User: The target is a bacterial DUF5615 domain-containing protein: MSQLILDDQLDVTEVLVPIRKWITAQRLQDLRPGELVRDDRVPEILLTLQSPTFVTIDQDFWDVRLCHPDYCILYFALRDDQQEILPGLLRTLLRRQEFRSRATRMGKVARVGTKAVAYWEFRVRLLKSIQWKIRRRR

The starting binder is a nanobody: QVQLQESGGGLVQAGGSLRLSCAASAAGSRLLYAGWYRQAPGKERAAAAAAYKNGGIYAADSVKGRFTISRDNAKNTVYLQMNSLKPEDTAVYYCAAVFEDDDDPAYWGQGTQVTVSS

A model of the two together, with the target as the first chain:
Amino acid sequence: MSQLILDDQLDVTEVLVPIRKWITAQRLQDLRPGELVRDDRVPEILLTLQSPTFVTIDQDFWDVRLCHPDYCILYFALRDDQQEILPGLLRTLLRRQEFRSRATRMGKVARVGTKAVAYWEFRVRLLKSIQWKIRRRR
Amino acid sequence: QVQLQESGGGLVQAGGSLRLSCAASAAGSRLLYAGWYRQAPGKERAAAAAAYKNGGIYAADSVKGRFTISRDNAKNTVYLQMNSLKPEDTAVYYCAAVFEDDDDPAYWGQGTQVTVSS
């Protein structure tokens, strides 16, 4: 079973193909062929999978109410015309200790920006953050 | 640089009410998320209530029906109305915020003490 489940709006050429070069990934529609999956049904589908990491650019998925120990949600704060940035940003995120393995990602719902990550963990839903590098001074 | 300032804490008898405020200064964009967290002595800091730009609301089970979160976008301020307070609500309350167009991490306030006496 693929580690990453990509939201259907993500581009095959710009996102899926580059990601598949280094991690298992498939689209949500490939799991449910012929079915239109509404956004409010996505968490239920994730719960039928084994430790999935859901990848999206839909801000509605960055929601503390969605925290659950059996999946991870990664919301990339990118515009639709910026999807080509997503594979590299994802790779940078997964090199972080807090997101490196399938198991350590479970329970997290994250907003991933180009300079930082903000996320919740299921247990106490504390908002946490990570900088990608030392914050520059001006 | 965004800074958050909490106010409105204090000592109150059980059954009473308090209204906490979290004012954001130097914000360059609109609030995407604002949340109130609390830390009781000897416990981890945990979410109590939160509000999103789109109108979505979160409240922990322990405070549902008693705490109401609201926001005043003109003042860049978030409020937590706390009613029917219980001694178990005694904690330092922290405001956290995330802004829409800022790649910076979440911002946190310094905290305000709420003490509920029986």
């Amino acid at each position: 079973m693929s580690q990453l489940i990509l939201d259907d709006q993500l581009d095959v050429t710009e996102v899926l193909v580059p990601i598949r070069k280094w991690i298992t990934a498939q689209r949500l529609q490939d799991l449910r062929p012929g079915e239109l999956v509404r956004d409010d049904r996505v968490p239920e589908i994730l719960l039928t999978l084994q430790s999935p990491t859901f990848v999206t650019i839909d801000q509605d998925f960055w929601d503390v109410r969605l925290c659950h120990p059996d999946y991870c949600i990664l919301y990339f704060a990118l515009r639709d015309d910026q999807q080509e940035i997503l594979p590299g940003l994802l790779r940078t995120l997964l090199r972080r200790q807090e997101f490196r393995s399938r198991a350590t990602r479970m329970g997290k719902v994250a907003r991933v920006g180009t300079k930082a990550v903000a996320y919740w963990e299921f247990r106490v839903r504390l908002l946490k953050s990570i900088q990608w590098k030392i914050r520059r001074r001006r | 640089q965004v800074q958050l300032q909490e106010s409105g804490g204090g000592l109150v008898q059980a059954g009473g009410s308090l209204r906490l405020s979290c004012a954001a200064s130097a914000a360059g964009s609109r609030l995407l998320y604002a949340g109130w967290y609390r830390q009781a002595p000897g416990k981890e800091r945990a979410a109590a209530a939160a509000a999103y730009k789109n109108g979505g609301i979160y409240a922990a089970d322990s405070v549902k029906g008693r705490f109401t979160i609201s926001r005043d976008n003109a003042k860049n301020t978030v409020y937590l109305q706390m009613n029917s307070l219980k001694p178990e609500d005694t904690a330092v309350y922290y405001c956290a915020a995330v802004f829409e167009d800022d790649d910076d991490p979440a911002y946190w306030g310094q905290g305000t003490q709420v003490t509920v006496s029986s």

Where do they meet?

Advisor: The site combines hydrophobic target residues, including Trp62, Val64, Trp120, Leu126 and Leu127, with polar and charged ones such as Gln59, Arg111, Lys115 and Arg125. All structures and outcomes here are computed, and none has been confirmed by experiment. Numbering runs sequentially along each chain, without an antibody scheme.

User: Binder Tyr58, in CDR2, rests against target Val64, Arg65 and Arg125. Would swapping the starting design for the p.Tyr58Asp variant improve our hit?

Advisor: No, a large setback is predicted. The variant has no reliable placement on the target. Aspartate might seem suited to the arginines, but its charge probably cannot replace the ring's broad surface.

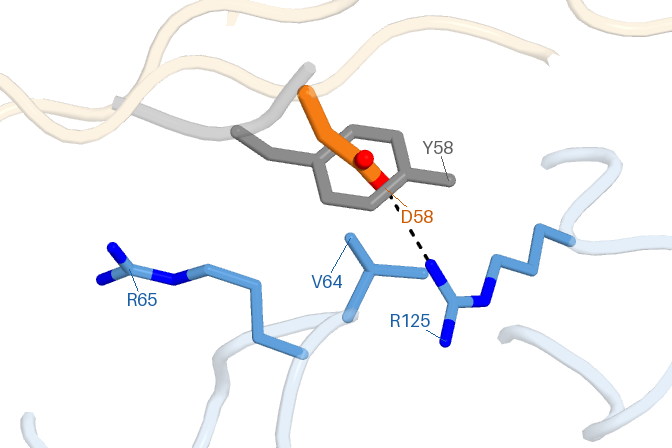
The p.Tyr58Asp mutation, old side chain gray and new orange, with target Val64, Arg65 and Arg125 in blue. Each close-up shows one of several predicted models, with close polar atoms joined by dashes; the text counts only contacts that most of the models share.

User: Might p.Tyr58Arg, replacing that same ring, be expected to bind more poorly?

Advisor: Yes, far poorer binding is expected, again without a dependable pose. Since both charges fare badly, the likely issue is lost aromatic packing, perhaps compounded here by repulsion from the target's arginines.

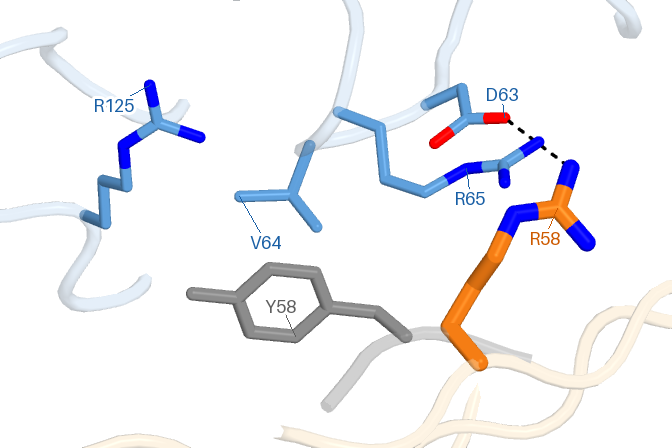
The p.Tyr58Arg mutation with target Asp63, Val64, Arg65 and Arg125.

User: Binder Asn54, in CDR2, only grazes target Asp60. Would you keep p.Asn54His or drop it?

Advisor: Drop it; predicted binding suffers greatly, and the pose becomes uncertain. So faint an original contact doesn't explain the loss.

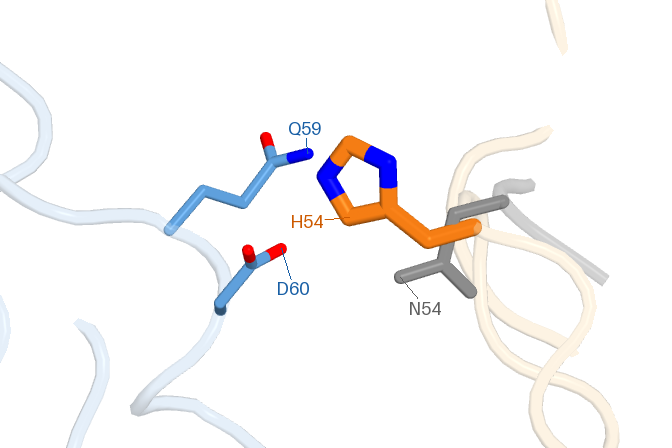
The p.Asn54His variant overlaid on the earlier pose, with target Gln59 and Asp60.

User: Binder Asp103, in CDR3, lies against target Lys115. Is binding impaired by p.Asp103Tyr?

Advisor: Yes, severely impaired in the prediction, with no trustworthy arrangement of the complex. A small acidic side chain plausibly suits the positive lysine better than a bulky neutral ring does.

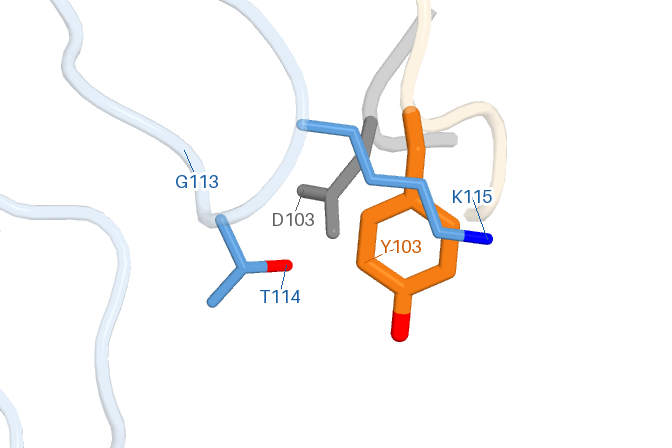
The p.Asp103Tyr variant overlaid on the earlier pose, with target Gly113, Thr114 and Lys115.

User: Binder Tyr33, in CDR1, nestles among target Trp62, Trp120 and Leu127. Rate p.Tyr33Gln: helps, hurts, or neutral?

Advisor: It hurts predicted binding badly, and the new contacts can't be assigned with confidence. Flexible, polar glutamine is probably a poor substitute for a flat ring in this hydrophobic cluster.

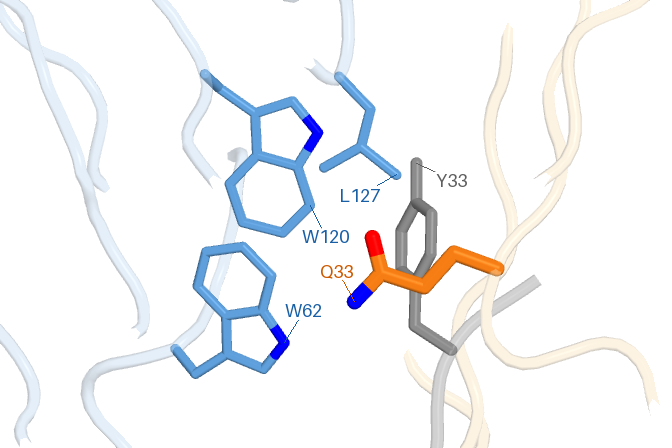
The p.Tyr33Gln mutation with target Trp62, Trp120 and Leu127.

User: Binder Pro105, in CDR3, touches target Gln131. Would switching to p.Pro105Asp improve our hit?

Advisor: No, it is a major predicted setback that leaves the docking unresolved. Proline restricts the backbone, so replacing it may loosen a loop shape that fits the target.

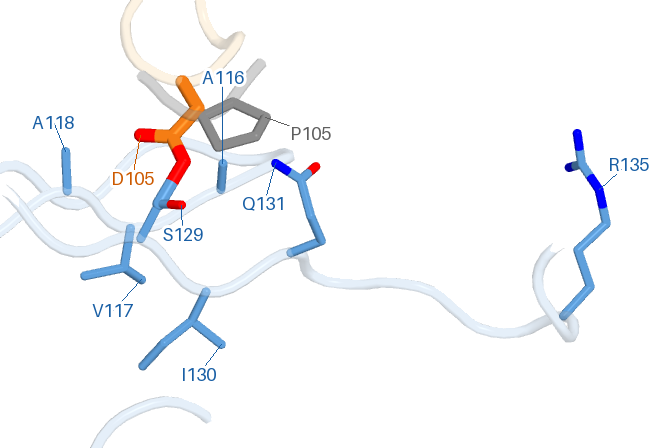
The p.Pro105Asp mutation with nearby target residues, including Ala116, Ser129 and Gln131.

User: Binder Leu32, in CDR1, contacts target Gln59, Trp62 and Arg111. Might the p.Leu32Ile variant bind more poorly?

Advisor: Yes, much poorer binding is expected, and no convincing pose emerges. The two residues are similarly hydrophobic, which points to shape: isoleucine branches closer to the backbone and may fit awkwardly.

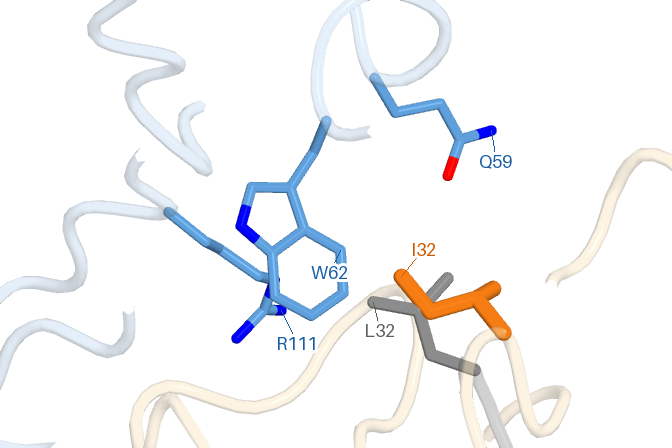
The p.Leu32Ile mutation with target Gln59, Trp62 and Arg111.

User: For that same leucine, would you keep p.Leu32Phe or drop it?

Advisor: Keep it; predicted binding improves, making this the best design so far. Phe32 retains leucine's partners and adds target Tyr75. Its ring probably fills this partly aromatic patch better, outweighing losses elsewhere that include a backbone hydrogen bond between binder Ala47 and target Val124.

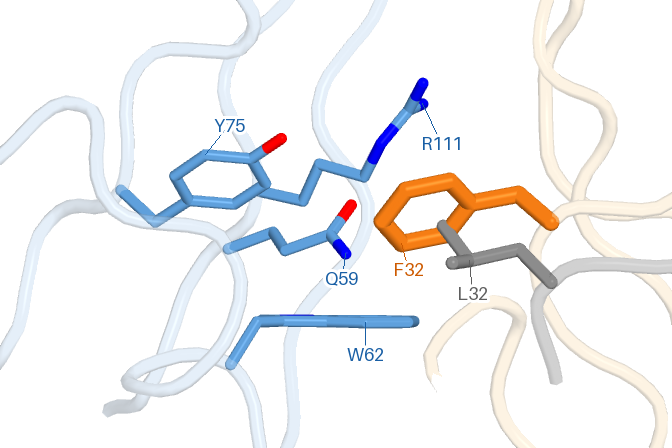
The p.Leu32Phe mutation with target Gln59, Trp62, Tyr75 and Arg111.

User: With Phe32 carried forward, binder Asp104 in CDR3 just brushes target Ala116. Is binding impaired by p.Asp104Asn?

Advisor: Yes, modelled binding is impaired. Asn104 skims target Gln131, and binder Pro105 gains packing, but binder Glu100 and Asp102 lose hydrogen bonds to target Arg111 and Thr114, respectively. The cost may come from CDR3 rearranging in this design.

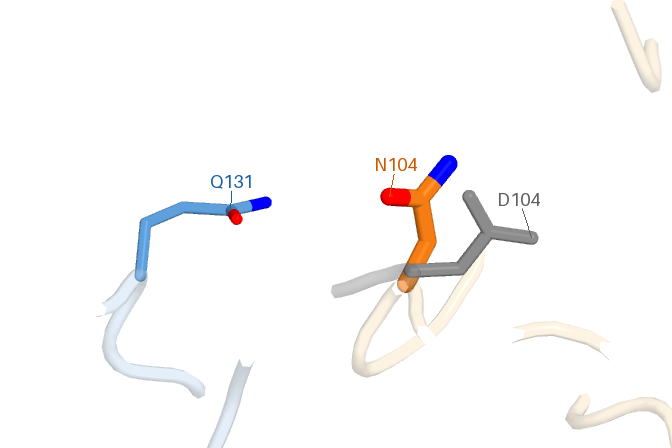
The p.Asp104Asn mutation with target Gln131.

User: Binder Tyr33 still sits against target Trp62, Trp120 and Leu127. Does p.Tyr33Phe help, hurt, or make no difference?

Advisor: It hurts this design greatly in the prediction, leaving its position on the target uncertain. Only a hydroxyl is removed, and the tyrosine's packing contacts don't explain why that matters so much.

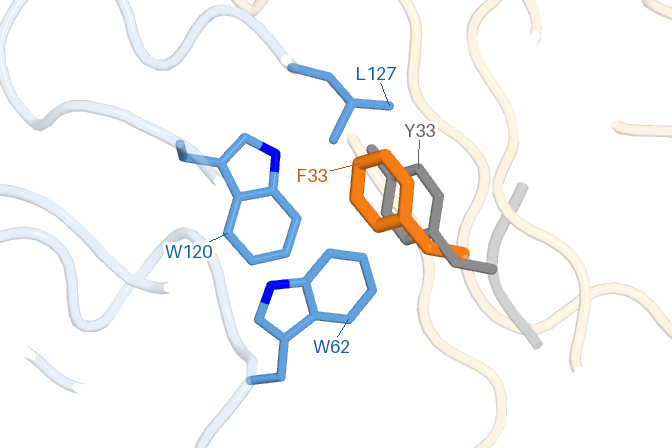
The p.Tyr33Phe mutation with target Trp62, Trp120 and Leu127.

User: Binder Tyr52, in CDR2, presses on target Trp62, Asp63 and Trp120 and hydrogen-bonds to the backbone of target Val64. Would swapping the best design so far for the p.Tyr52Thr variant improve our hit?

Advisor: Yes, an improvement is predicted, so Thr52 joins Phe32. Threonine only lightly touches target Trp62 and Asp63. However, binder Tyr33 gains a hydrogen bond to target Trp120, while binder Tyr37 moves its own from that tryptophan to the backbone of target Arg125. Removing bulk may let the neighbouring residues settle more favorably.

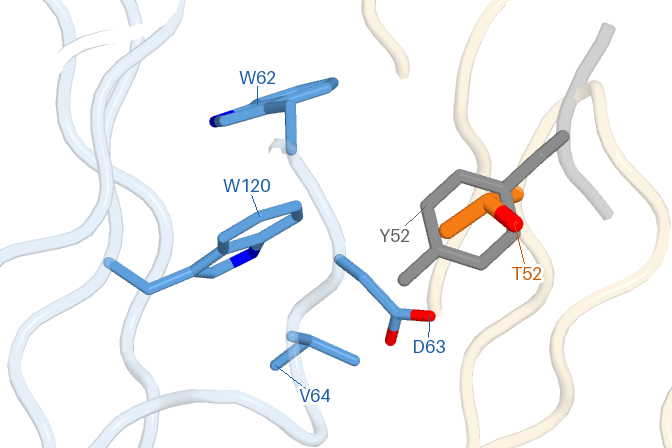
The p.Tyr52Thr mutation with target Trp62, Asp63, Val64 and Trp120.

User: In this new background, binder Asp104 still hardly reaches target Ala116. Might p.Asp104Asn be expected to bind more poorly here?

Advisor: No; predicted binding is similar, and Asp104 stays. Asn104 again grazes target Gln131, but the CDR3 hydrogen bond losses of the earlier trial don't recur, which may explain the milder result.

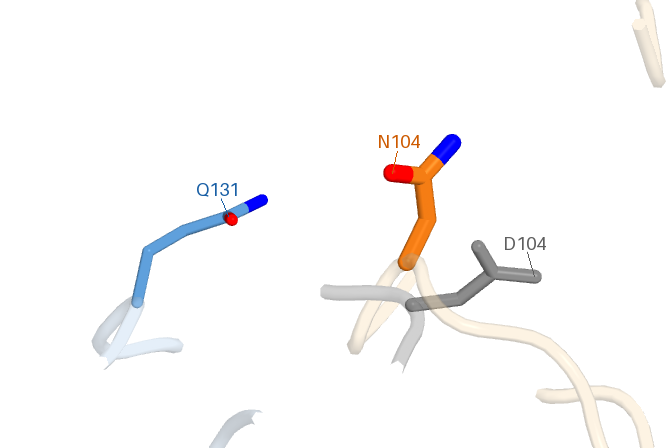
The p.Asp104Asn mutation beside target Gln131.

User: Binder Val98, in CDR3, leans on target Trp62 and Leu127. Would you keep p.Val98Asp or drop it?

Advisor: Drop it; computed binding suffers heavily, with no credible pose. Burying a charge against hydrophobic side chains probably strips away its water without supplying a partner.

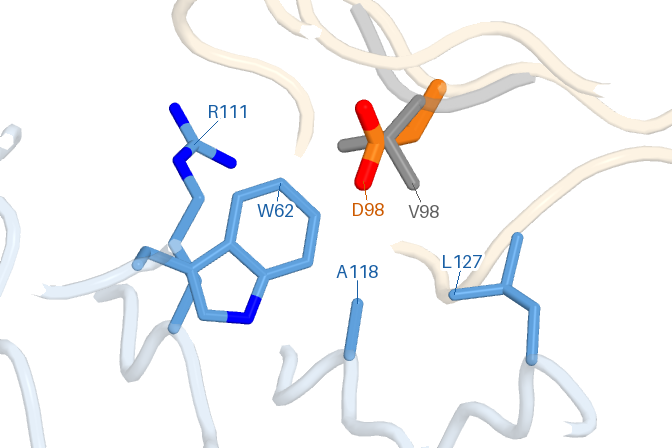
The p.Val98Asp variant overlaid on the earlier pose, with target Trp62, Arg111, Ala118 and Leu127.

User: Binder Tyr33 now hydrogen-bonds to target Trp120, besides contacting it, Trp62 and Leu127. Is binding impaired by p.Tyr33Phe with Thr52 present?

Advisor: Not at all; predicted binding is enhanced, and Phe33 enters the best design so far. The hydrogen bond goes, but the ring keeps its partners and adds target Val64, while binder Thr52 reaches target Trp120. This mutation fares badly alongside Tyr52, so the smaller threonine plausibly allows a snugger hydrophobic arrangement.

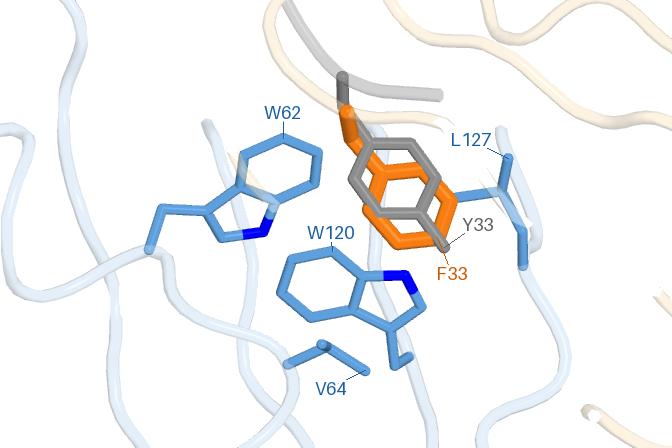
The p.Tyr33Phe mutation with target Trp62, Val64, Trp120 and Leu127.

User: Binder Ala106, in CDR3, meets target Leu127. Rate p.Ala106Ser: helps, hurts, or neutral?

Advisor: It hurts, by a large predicted margin. Serine keeps that contact and adds a hydrogen bond to target Ser129, but binder Tyr37, Val98 and Asp102 lose packing against target Leu127, Ala118 and Gly113, respectively. The new bond apparently cannot repay the disturbed fit.

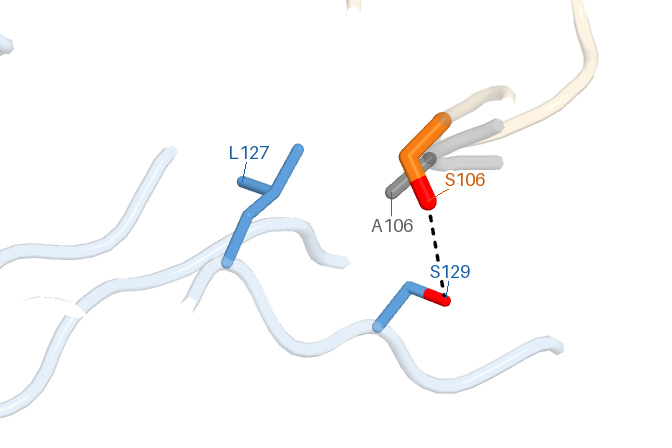
The p.Ala106Ser mutation with target Leu127 and Ser129.

User: Binder Pro105 rests on target Gln131 in the best design so far. Would moving to p.Pro105Asn improve our hit?

Advisor: No, a setback is predicted. Asn105 hydrogen-bonds to that glutamine, but the backbone of binder Phe99 loses its bond to target Arg111, and other CDR3 packing slips. As with aspartate, losing proline's rigidity is a plausible cause.

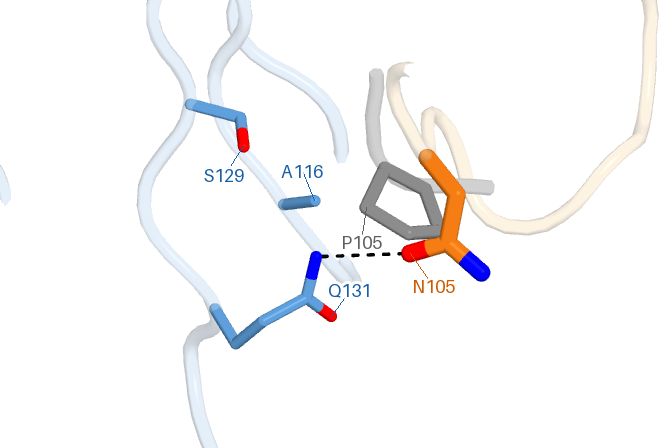
The p.Pro105Asn mutation with target Ala116, Ser129 and Gln131.

User: Binder Phe33 contacts target Trp62, Val64, Trp120 and Leu127. Might the p.Phe33Trp variant bind more poorly?

Advisor: Yes, poorer binding is expected. Trp33 misses target Val64, binder Thr52 parts from target Trp120, and binder Lys53 loses a hydrogen bond to target Gln59. The larger ring probably nudges CDR2 out of place.

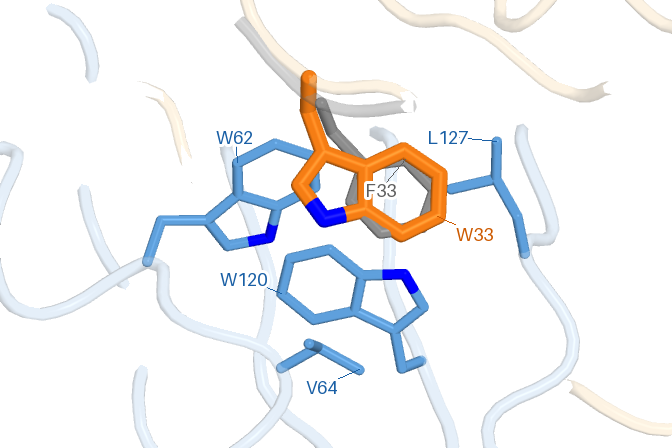
The p.Phe33Trp mutation with target Trp62, Val64, Trp120 and Leu127.

User: Binder Ala50, in CDR2, makes only glancing contact with target Val64. Would you keep p.Ala50Ile or drop it?

Advisor: Drop it; predicted binding suffers sharply. Ile50 does pack against that valine, but binder Phe32, Phe33 and Thr52 lose contact with target Tyr75, Val64 and Trp120, respectively. The added bulk seems to displace more useful packing.

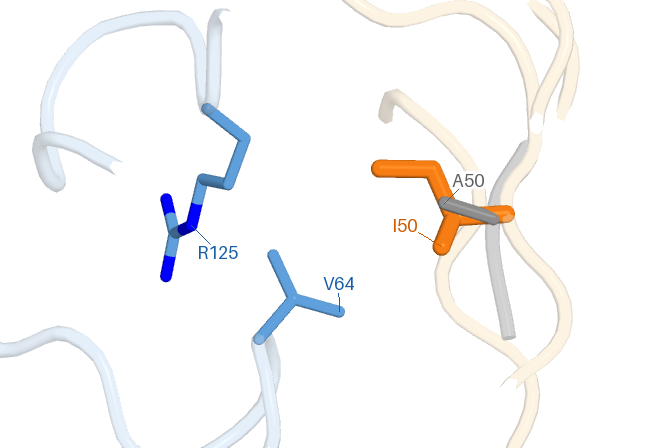
The p.Ala50Ile mutation with target Val64 and Arg125.

User: Which design is best overall?

Advisor: The one carrying p.Leu32Phe/p.Tyr33Phe/p.Tyr52Thr, which has a confidently modelled interface and is predicted to bind far better than the start. Its sequence is: QVQLQESGGGLVQAGGSLRLSCAASAAGSRLFFAGWYRQAPGKERAAAAAATKNGGIYAADSVKGRFTISRDNAKNTVYLQMNSLKPEDTAVYYCAAVFEDDDDPAYWGQGTQVTVSS

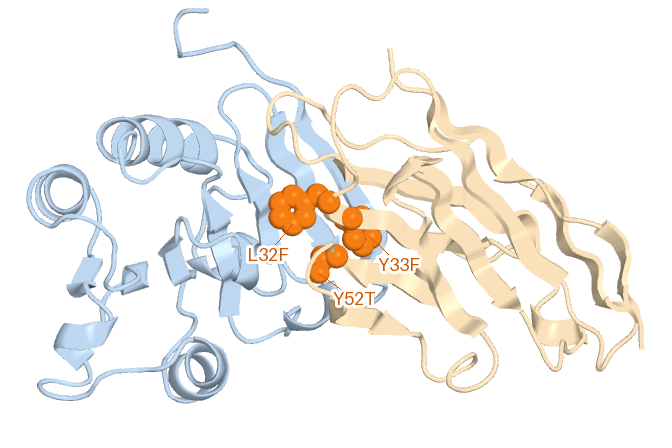
The whole final complex, target pale blue and binder pale orange, with side chains that differ from the start as orange spheres.

User: What does this target want from a binder?

Advisor: The predictions favor a hydrophobic core around target Trp62, Trp120 and Leu127. On the binder, that means phenylalanine at 32, phenylalanine at 33 provided 52 is the smaller threonine, nonpolar Val98, and alanines at 50 and 106. Framework Tyr37 and Trp108 cover target Leu126 and Leu127, though no trial tests them.

Around that core, they favor keeping the binder's aromatic Tyr58, rigid Pro105, Asn54, which ends up hydrogen-bonded to target Asp60, and acidic Asp103, which forms a salt bridge with target Lys115.

They argue against charge at binder positions 58 and 98, isoleucine at 32 or 50, glutamine or tryptophan at 33, and new hydrogen bonds gained at the expense of surrounding packing.